Researcher: The target is Toll-like receptor 13 from oysters (Ostreidae), possibly a single domain of it. Its site is mostly helical, a hydrophobic patch bordered by many lysines and arginines.

Target sequence: MHYEYDAFLSYSGQELMFVLHEVIPRLEVNKNLRLLIRDRDYLPGFPKVDSIMHSLQESKRTICIVSRKYLASKWRDFELNMAKVEGIKDRGTLDYIILILLPEVYNGKQLPHKIMDLIKKDRYIEYPKESCAYDHFWNRLVRMMEQ

Starting 64-residue minibinder: RRRRRLRERFEQYLQIYVAAIRALEELDDDDDDDDDDDFDRAYDEFHRAIDELFDFDELFRELD

A model of the two together, with the target as the first chain:
Amino acid sequence: MHYEYDAFLSYSGQELMFVLHEVIPRLEVNKNLRLLIRDRDYLPGFPKVDSIMHSLQESKRTICIVSRKYLASKWRDFELNMAKVEGIKDRGTLDYIILILLPEVYNGKQLPHKIMDLIKKDRYIEYPKESCAYDHFWNRLVRMMEQ
Amino acid sequence: RRRRRLRERFEQYLQIYVAAIRALEELDDDDDDDDDDDFDRAYDEFHRAIDELFDFDELFRELD
């Protein structure tokens, strides 16, 4: 019913600076949303598998920051697979997952097969190329999170 | 009937998958989880083997 976090963030290490400088200020500071962030919130000494499973269960949604590095990561592949399982098995909907597609991904010729089910269900939002569109993007993302 | 068997196969798949990743993690002592070549190789080998027994995307779509 009530979750400890509004969203668990799934991201590759390459996107840590994006998380610290854009995601946290826009969602936690400006919108007072509670985010679960592995580099800040995971407890030392716990297995990654258990931390991932717990993070999914404790969060209302999972937000994936999809870069080329994200798509190549096997730990993120496991994480995305488990987020899909959480959505279908325990939540009854893929609305649980929101994909933020970075420009390097949606500018490519073909979207990766592993995210096509989510793309077809409109569980994505494209991160804008130009800063003049940033405010609109974050407002849209917050509306997706509130649905 | 078919849906119950499908759920049972999906649960079996999940138990194997999670257990395997736990075992692979015990061999992985690198804090940079996005660049661990040994984990990635083992992960790929596991998926090659388990995909011969289960098709995750098919099981997932059938339960959707």

Modeller: All structures and outcomes here are computed, with none measured experimentally. Changes are always in the binder, and each variant is compared with the parent, the best design so far.

Researcher: Binder E11, in the first helix, forms a salt bridge with target K89. Would E11K strengthen the grip?

Modeller: No, the predicted grip weakens. K11 has no stable contact, probably because reversing the charge removes the attraction to K89.

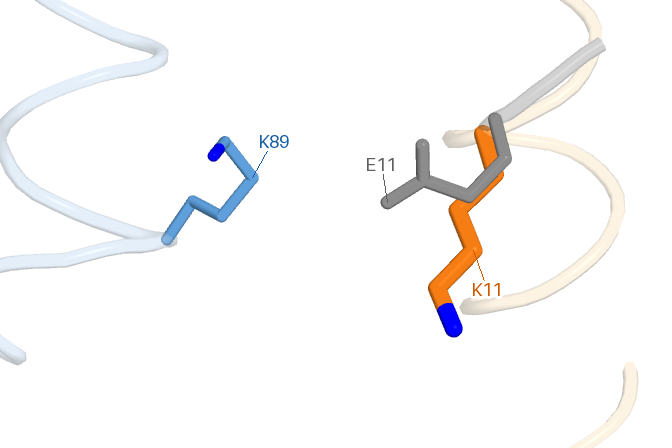
E11K beside target K89, with the old side chain gray, the new one orange and target residues blue. Throughout, dashed lines are the polar contacts of just the one model drawn; the text goes by what most predictions agree on, which may be fewer bonds.

Researcher: Binder I21 rests against target V49, W75 and F78, and loop residue D35 pairs with target K69. How does I21N with D35Y change binding?

Modeller: It sharply erodes predicted binding, leaving no reliable docking arrangement. Polar asparagine probably suits that hydrophobic patch poorly, though losing the charge pair may also matter.

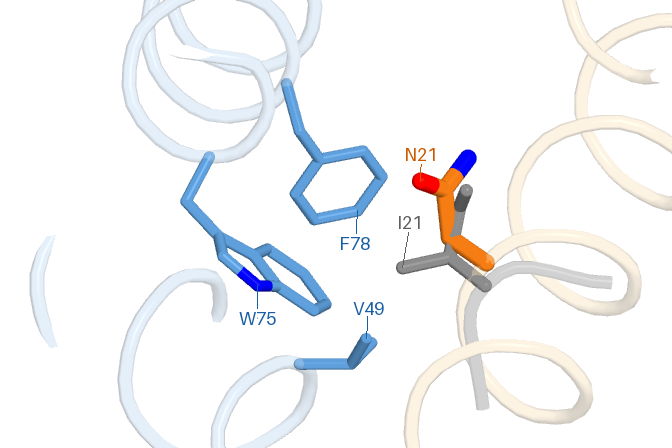
I21N with target V49, W75 and F78.

Researcher: Binder E25 hydrogen-bonds to the target backbone at K48 and V49, and D33 pairs with target R38 and R76. D40 touches target K74, and F60 meets target K84, I88 and L94. What would you expect from E25F, D33E, D40Y and F60M?

Modeller: Much weaker predicted binding. The binder cannot be placed confidently. Phenylalanine cannot supply E25's side-chain hydrogen bonds, one possible cause among several.

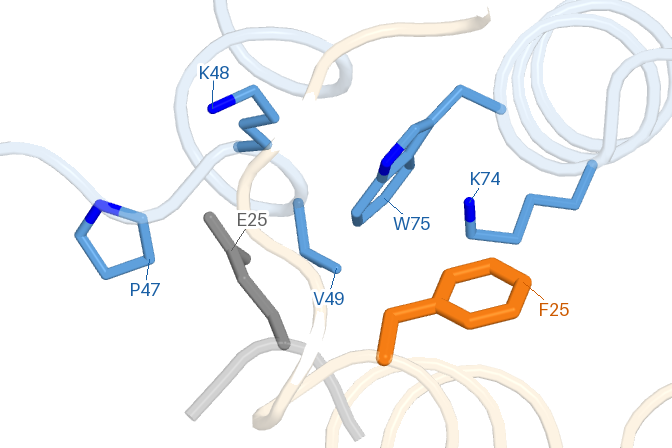
E25F with target P47, K48, V49 and W75.

Researcher: In the binder's third helix, D57 has no steady partner, while F60 lies against target K84, I88 and L94. Is D57Y with F60Q neutral?

Modeller: No, it is predicted to be very detrimental, with no dependable complex. Glutamine may be too polar for I88 and L94, but neither change is isolated.

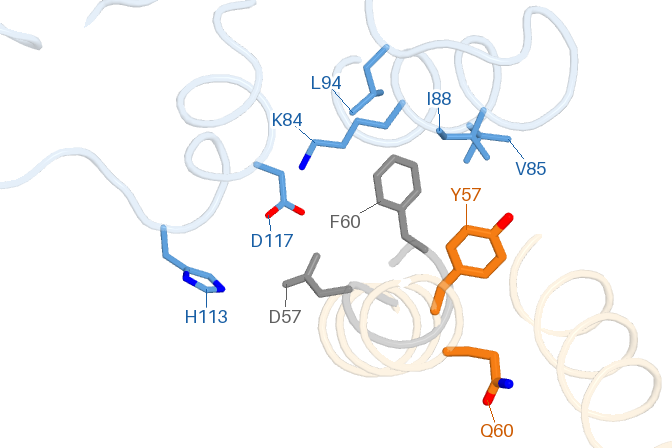
F60Q and D57Y overlaid on the parent's pose, near target K84, I88, L94 and H113.

Researcher: Binder F39 touches target K74 and W75. Does F39R reduce affinity when combined with E25M, D35K and F60L, at positions contacting target K48, K69 and I88 respectively?

Modeller: Yes, predicted affinity falls steeply, and the placement is uncertain. Adding positive charges near target lysines while removing acids plausibly causes repulsion.

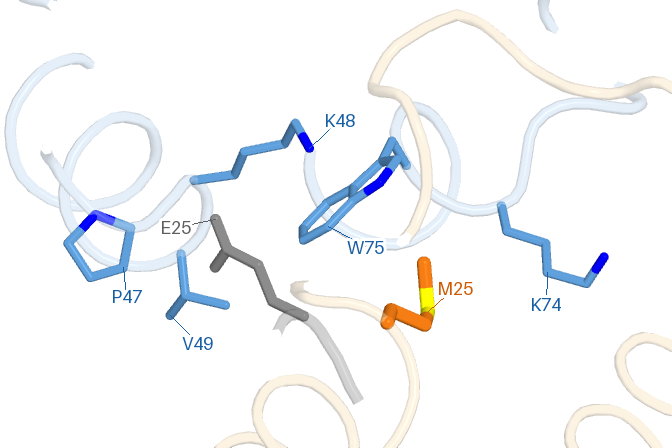
E25M with target P47, K48, V49 and W75.

Researcher: Binder V18 only grazes target V49 and M82, and F60 contacts target K84, I88 and L94. Would V18I with F60L strengthen the grip?

Modeller: Yes, modelled binding strengthens, and this becomes the parent. I18 packs against target M82, L60 keeps target K84 and I88 but loses L94, and binder F10 gains target V85. Isoleucine's extra carbon may fill a gap, though either change could be responsible.

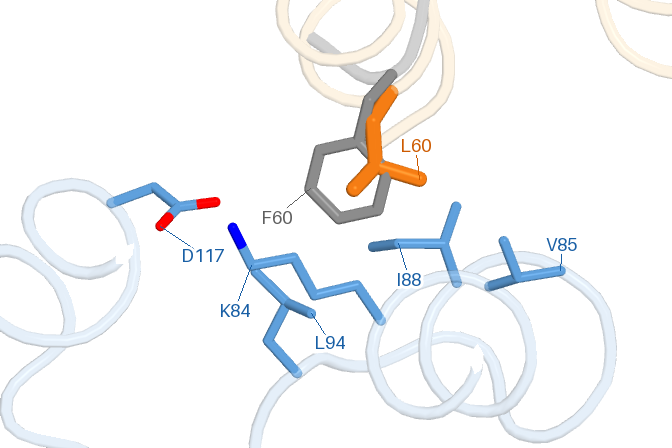
F60L with target K84, V85, I88 and L94.

Researcher: Binder Y17 contacts target F78, N81 and M82, D30 brushes target K48, D34 pairs with target R38 and R76, and L60 meets target K84 and I88. Briefly, what do Y17Q, D30Q, D34Q and L60Y do?

Modeller: They greatly erode predicted binding, and no convincing arrangement emerges. Losing aromatic packing and loop charge together is a likely reason.

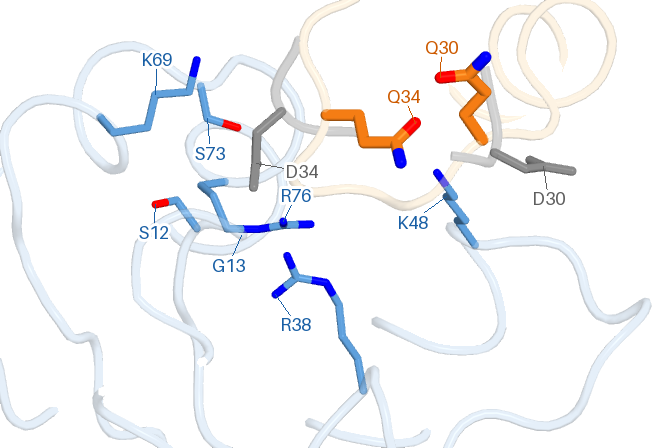
D34Q and D30Q overlaid on the parent's pose, near target R38, K48 and R76.

Researcher: Besides pairing with those arginines, binder D34 hydrogen-bonds to target S73 and the G13 backbone. What, if anything, should D34H alone do?

Modeller: It is expected to weaken binding. H34 holds no steady contact, and binder D33 and Y43 lose some packing. Largely neutral histidine presumably cannot replace a carboxylate beside arginines.

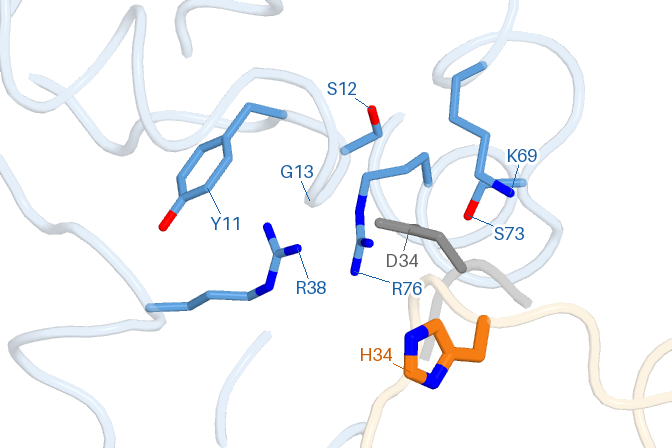
D34H with target G13, R38, S73 and R76.

Researcher: Binder D32 has no stable contact, and F56 sits against target N81 and V85. Is D32E with F56L neutral for binding?

Modeller: No, the prediction is far worse, with no trustworthy placement. The smaller leucine may pack less well, although the longer loop side chain could contribute.

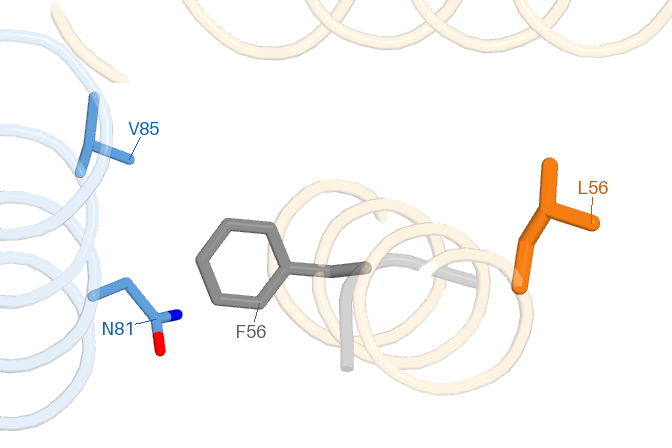
F56L overlaid on the parent's pose, beside target N81 and V85.

Researcher: Binder I18 touches target M82, F56 touches target N81 and V85, and D28 and D64 pair with target K48 and K121 respectively. Do I18V, D28E, F56M and D64Q reduce affinity?

Modeller: Yes, computed affinity drops. V18 touches target M53 and M82, and E28 retains the salt bridge. However, M56 only skims its partners and Q64 loses the bridge to K121, which together may explain the decline.

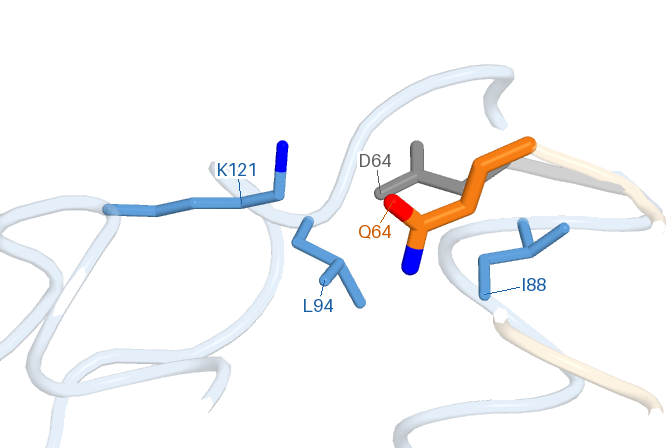
D64Q with target I88, L94 and K121.

Researcher: Binder F10 meets target V85, D34 holds the target arginines, Y43 contacts target K74, D77 and F78, and L63 grazes target I88. Would F10A, D34F, Y43M and L63Q tighten the grip?

Modeller: No, the predicted grip is far weaker, and docking is unresolved. Removing D34's charge and Y43's hydrogen-bonding hydroxyl could both be costly.

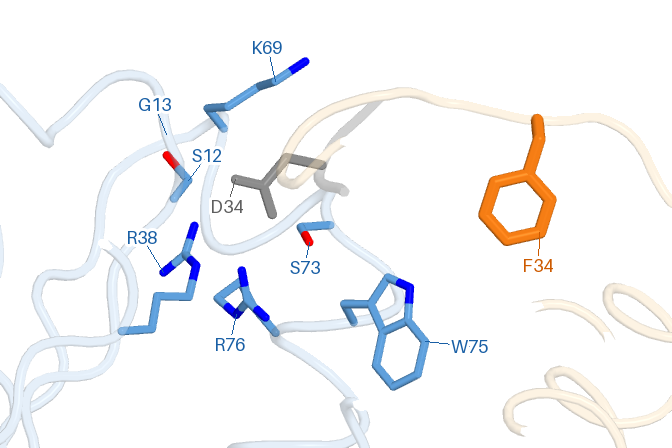
D34F overlaid on the parent's pose, near target R38, S73 and R76.

Researcher: Binder L14, in the first helix, rests on target V85. How does L14G affect binding?

Modeller: It severely erodes modelled binding. G14 scarcely reaches target M82 and V85, and binder E11 loses its salt bridge, although nearby residues gain some packing. Glycine probably leaves a hydrophobic gap and may loosen the helix.

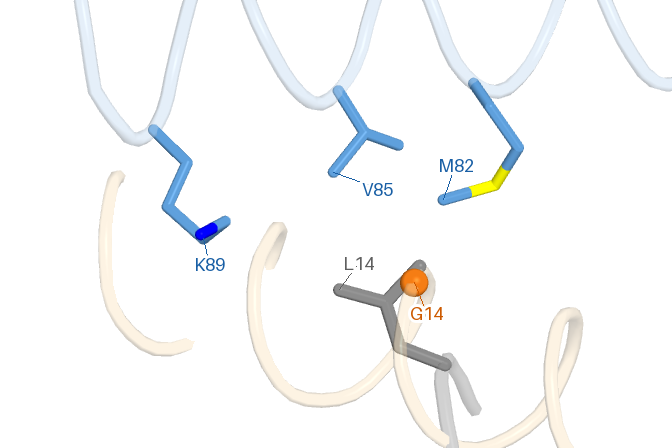
L14G with target M82, V85 and K89.

Researcher: Binder F10 and L14 share target V85, D33 pairs with target R38, K48 and R76, and D40 touches target K74. What do you expect of F10I, L14G, D33N and D40N?

Modeller: Much weaker predicted binding, without a reliable complex. L14G is already damaging alone, and neutralizing D33 may add to that.

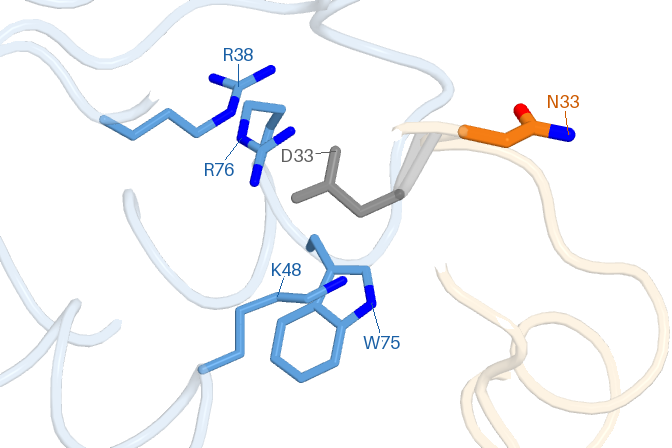
D33N with target R38, K48, W75 and R76.

Researcher: Binder Y17 and F56 both contact target N81, while D28 and D33 both pair with target K48. Are Y17M, D28S, D33N and F56L neutral together?

Modeller: No, they are computed to be highly detrimental, and the binder's position is uncertain. Giving up aromatic rings and negative charges probably weakens both the center and the rim of the interface.

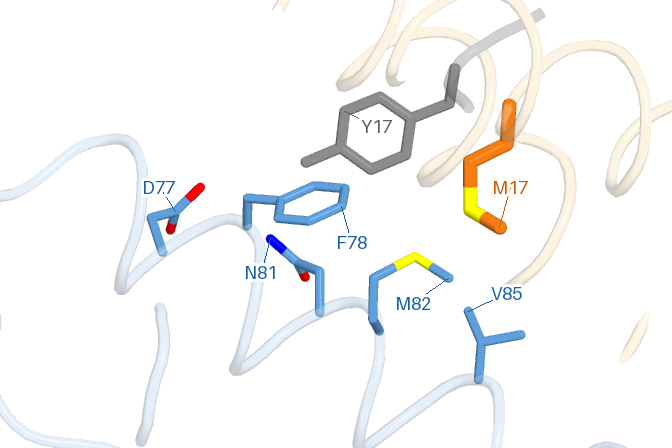
Y17M with target F78, N81 and M82.

Researcher: Does F56L alone, replacing the ring against target N81 and V85, reduce affinity?

Modeller: Yes, predicted affinity drops greatly, with no credible docking. This parent seems to need phenylalanine's bulk or shape there, which could also explain the earlier variants containing F56L.

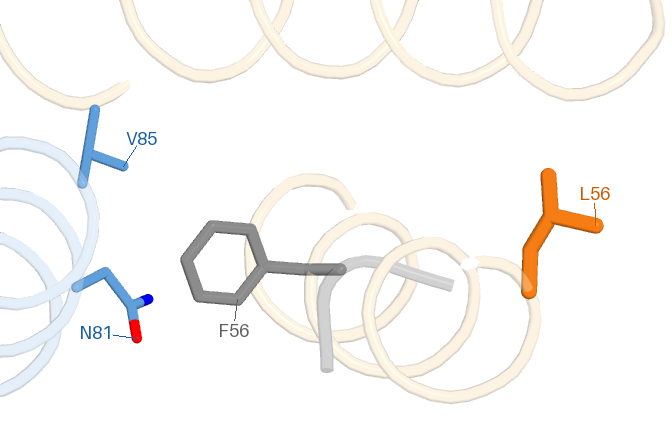
F56L superimposed on the parent's pose, with target N81 and V85.

Researcher: Binder I21 lies against target V49, W75 and F78. Would I21M strengthen the grip?

Modeller: Yes, predicted binding strengthens, making this the parent. M21 keeps W75 and F78 but loses V49, and the backbone of binder D30 gains a hydrogen bond to target K48. Flexible methionine may fit the rings better, though the contacts alone don't explain the gain.

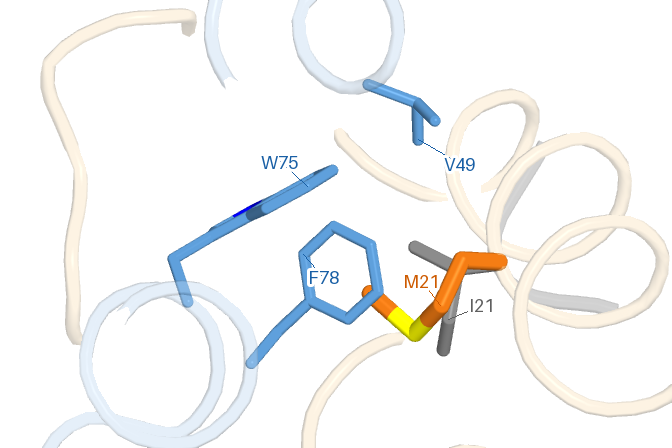
I21M with target V49, W75 and F78.

Researcher: Binder R1 and L53 have no steady contacts, F10 touches target V85, and F56 touches target N81 and V85. How do R1S, F10I, L53E and F56L change binding?

Modeller: They greatly boost predicted binding and are carried forward. S1 and E53 have no steady target partner, I10 meets target K89, and L56 keeps N81 and V85. Binder R7 gains a hydrogen bond to the target K89 backbone, and binder D33 takes over D34's bond to target G13.

Since F56L alone fares badly in the earlier parent, its effect apparently depends on the accompanying changes or on M21. No single change can be credited.

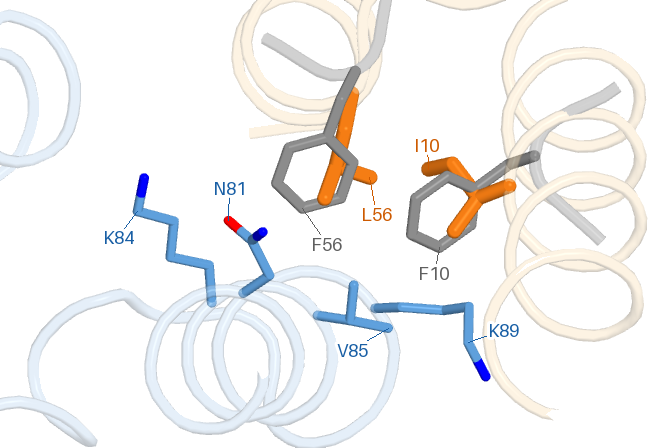
F56L and F10I with target N81, K84, V85 and K89.

Researcher: Which design is best overall?

Modeller: That variant, which carries R1S, F10I, V18I, I21M, L53E, F56L and F60L. It is predicted to bind far better than the start, with a confidently modelled interface.

Its sequence: SRRRRLRERIEQYLQIYIAAMRALEELDDDDDDDDDDDFDRAYDEFHRAIDEEFDLDELLRELD

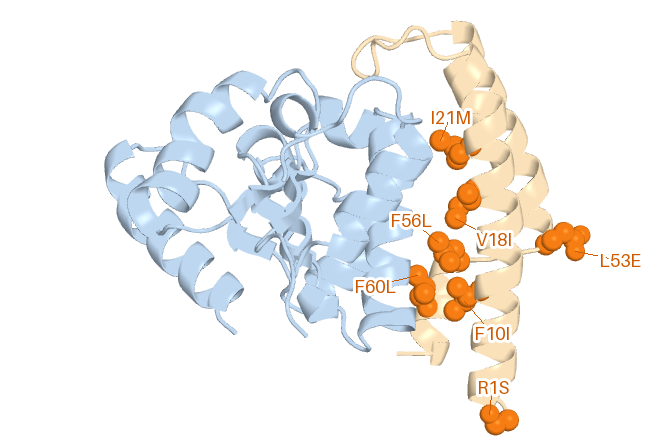
The final complex, with the target pale blue, the binder pale orange and side chains that differ from the start as orange spheres.

Researcher: What does this target want from a binder?

Modeller: The predictions favor hydrophobic side chains along target W75, F78, M82, V85 and I88, supplied by binder L14, Y17, M21, L56 and L60. Single changes support leucine over glycine at 14 and methionine over isoleucine at 21. Position 56 depends on context, so leucine there should be judged together with the surrounding sequence. Binder tyrosines 17 and 43 combine packing with hydrogen bonds to target N81 and D77 respectively.

Around that patch, the predictions favor acids facing the target's positive rim. Binder E11 pairs with target K89, D28 with K48, D44 with K74 and D64 with K121, while binder E25 holds the target backbone at K48 and V49. Aspartates at binder positions 32 to 34 serve target R38 and R76, although which ones engage can shift.

The changes to avoid, on these predictions, are reversing the charge at 11, removing the side chain at 14 and replacing the aspartate at 34. Polar residues at 21 or 60 and new positive charges near the rim also look unfavorable, but that evidence comes only from combined changes.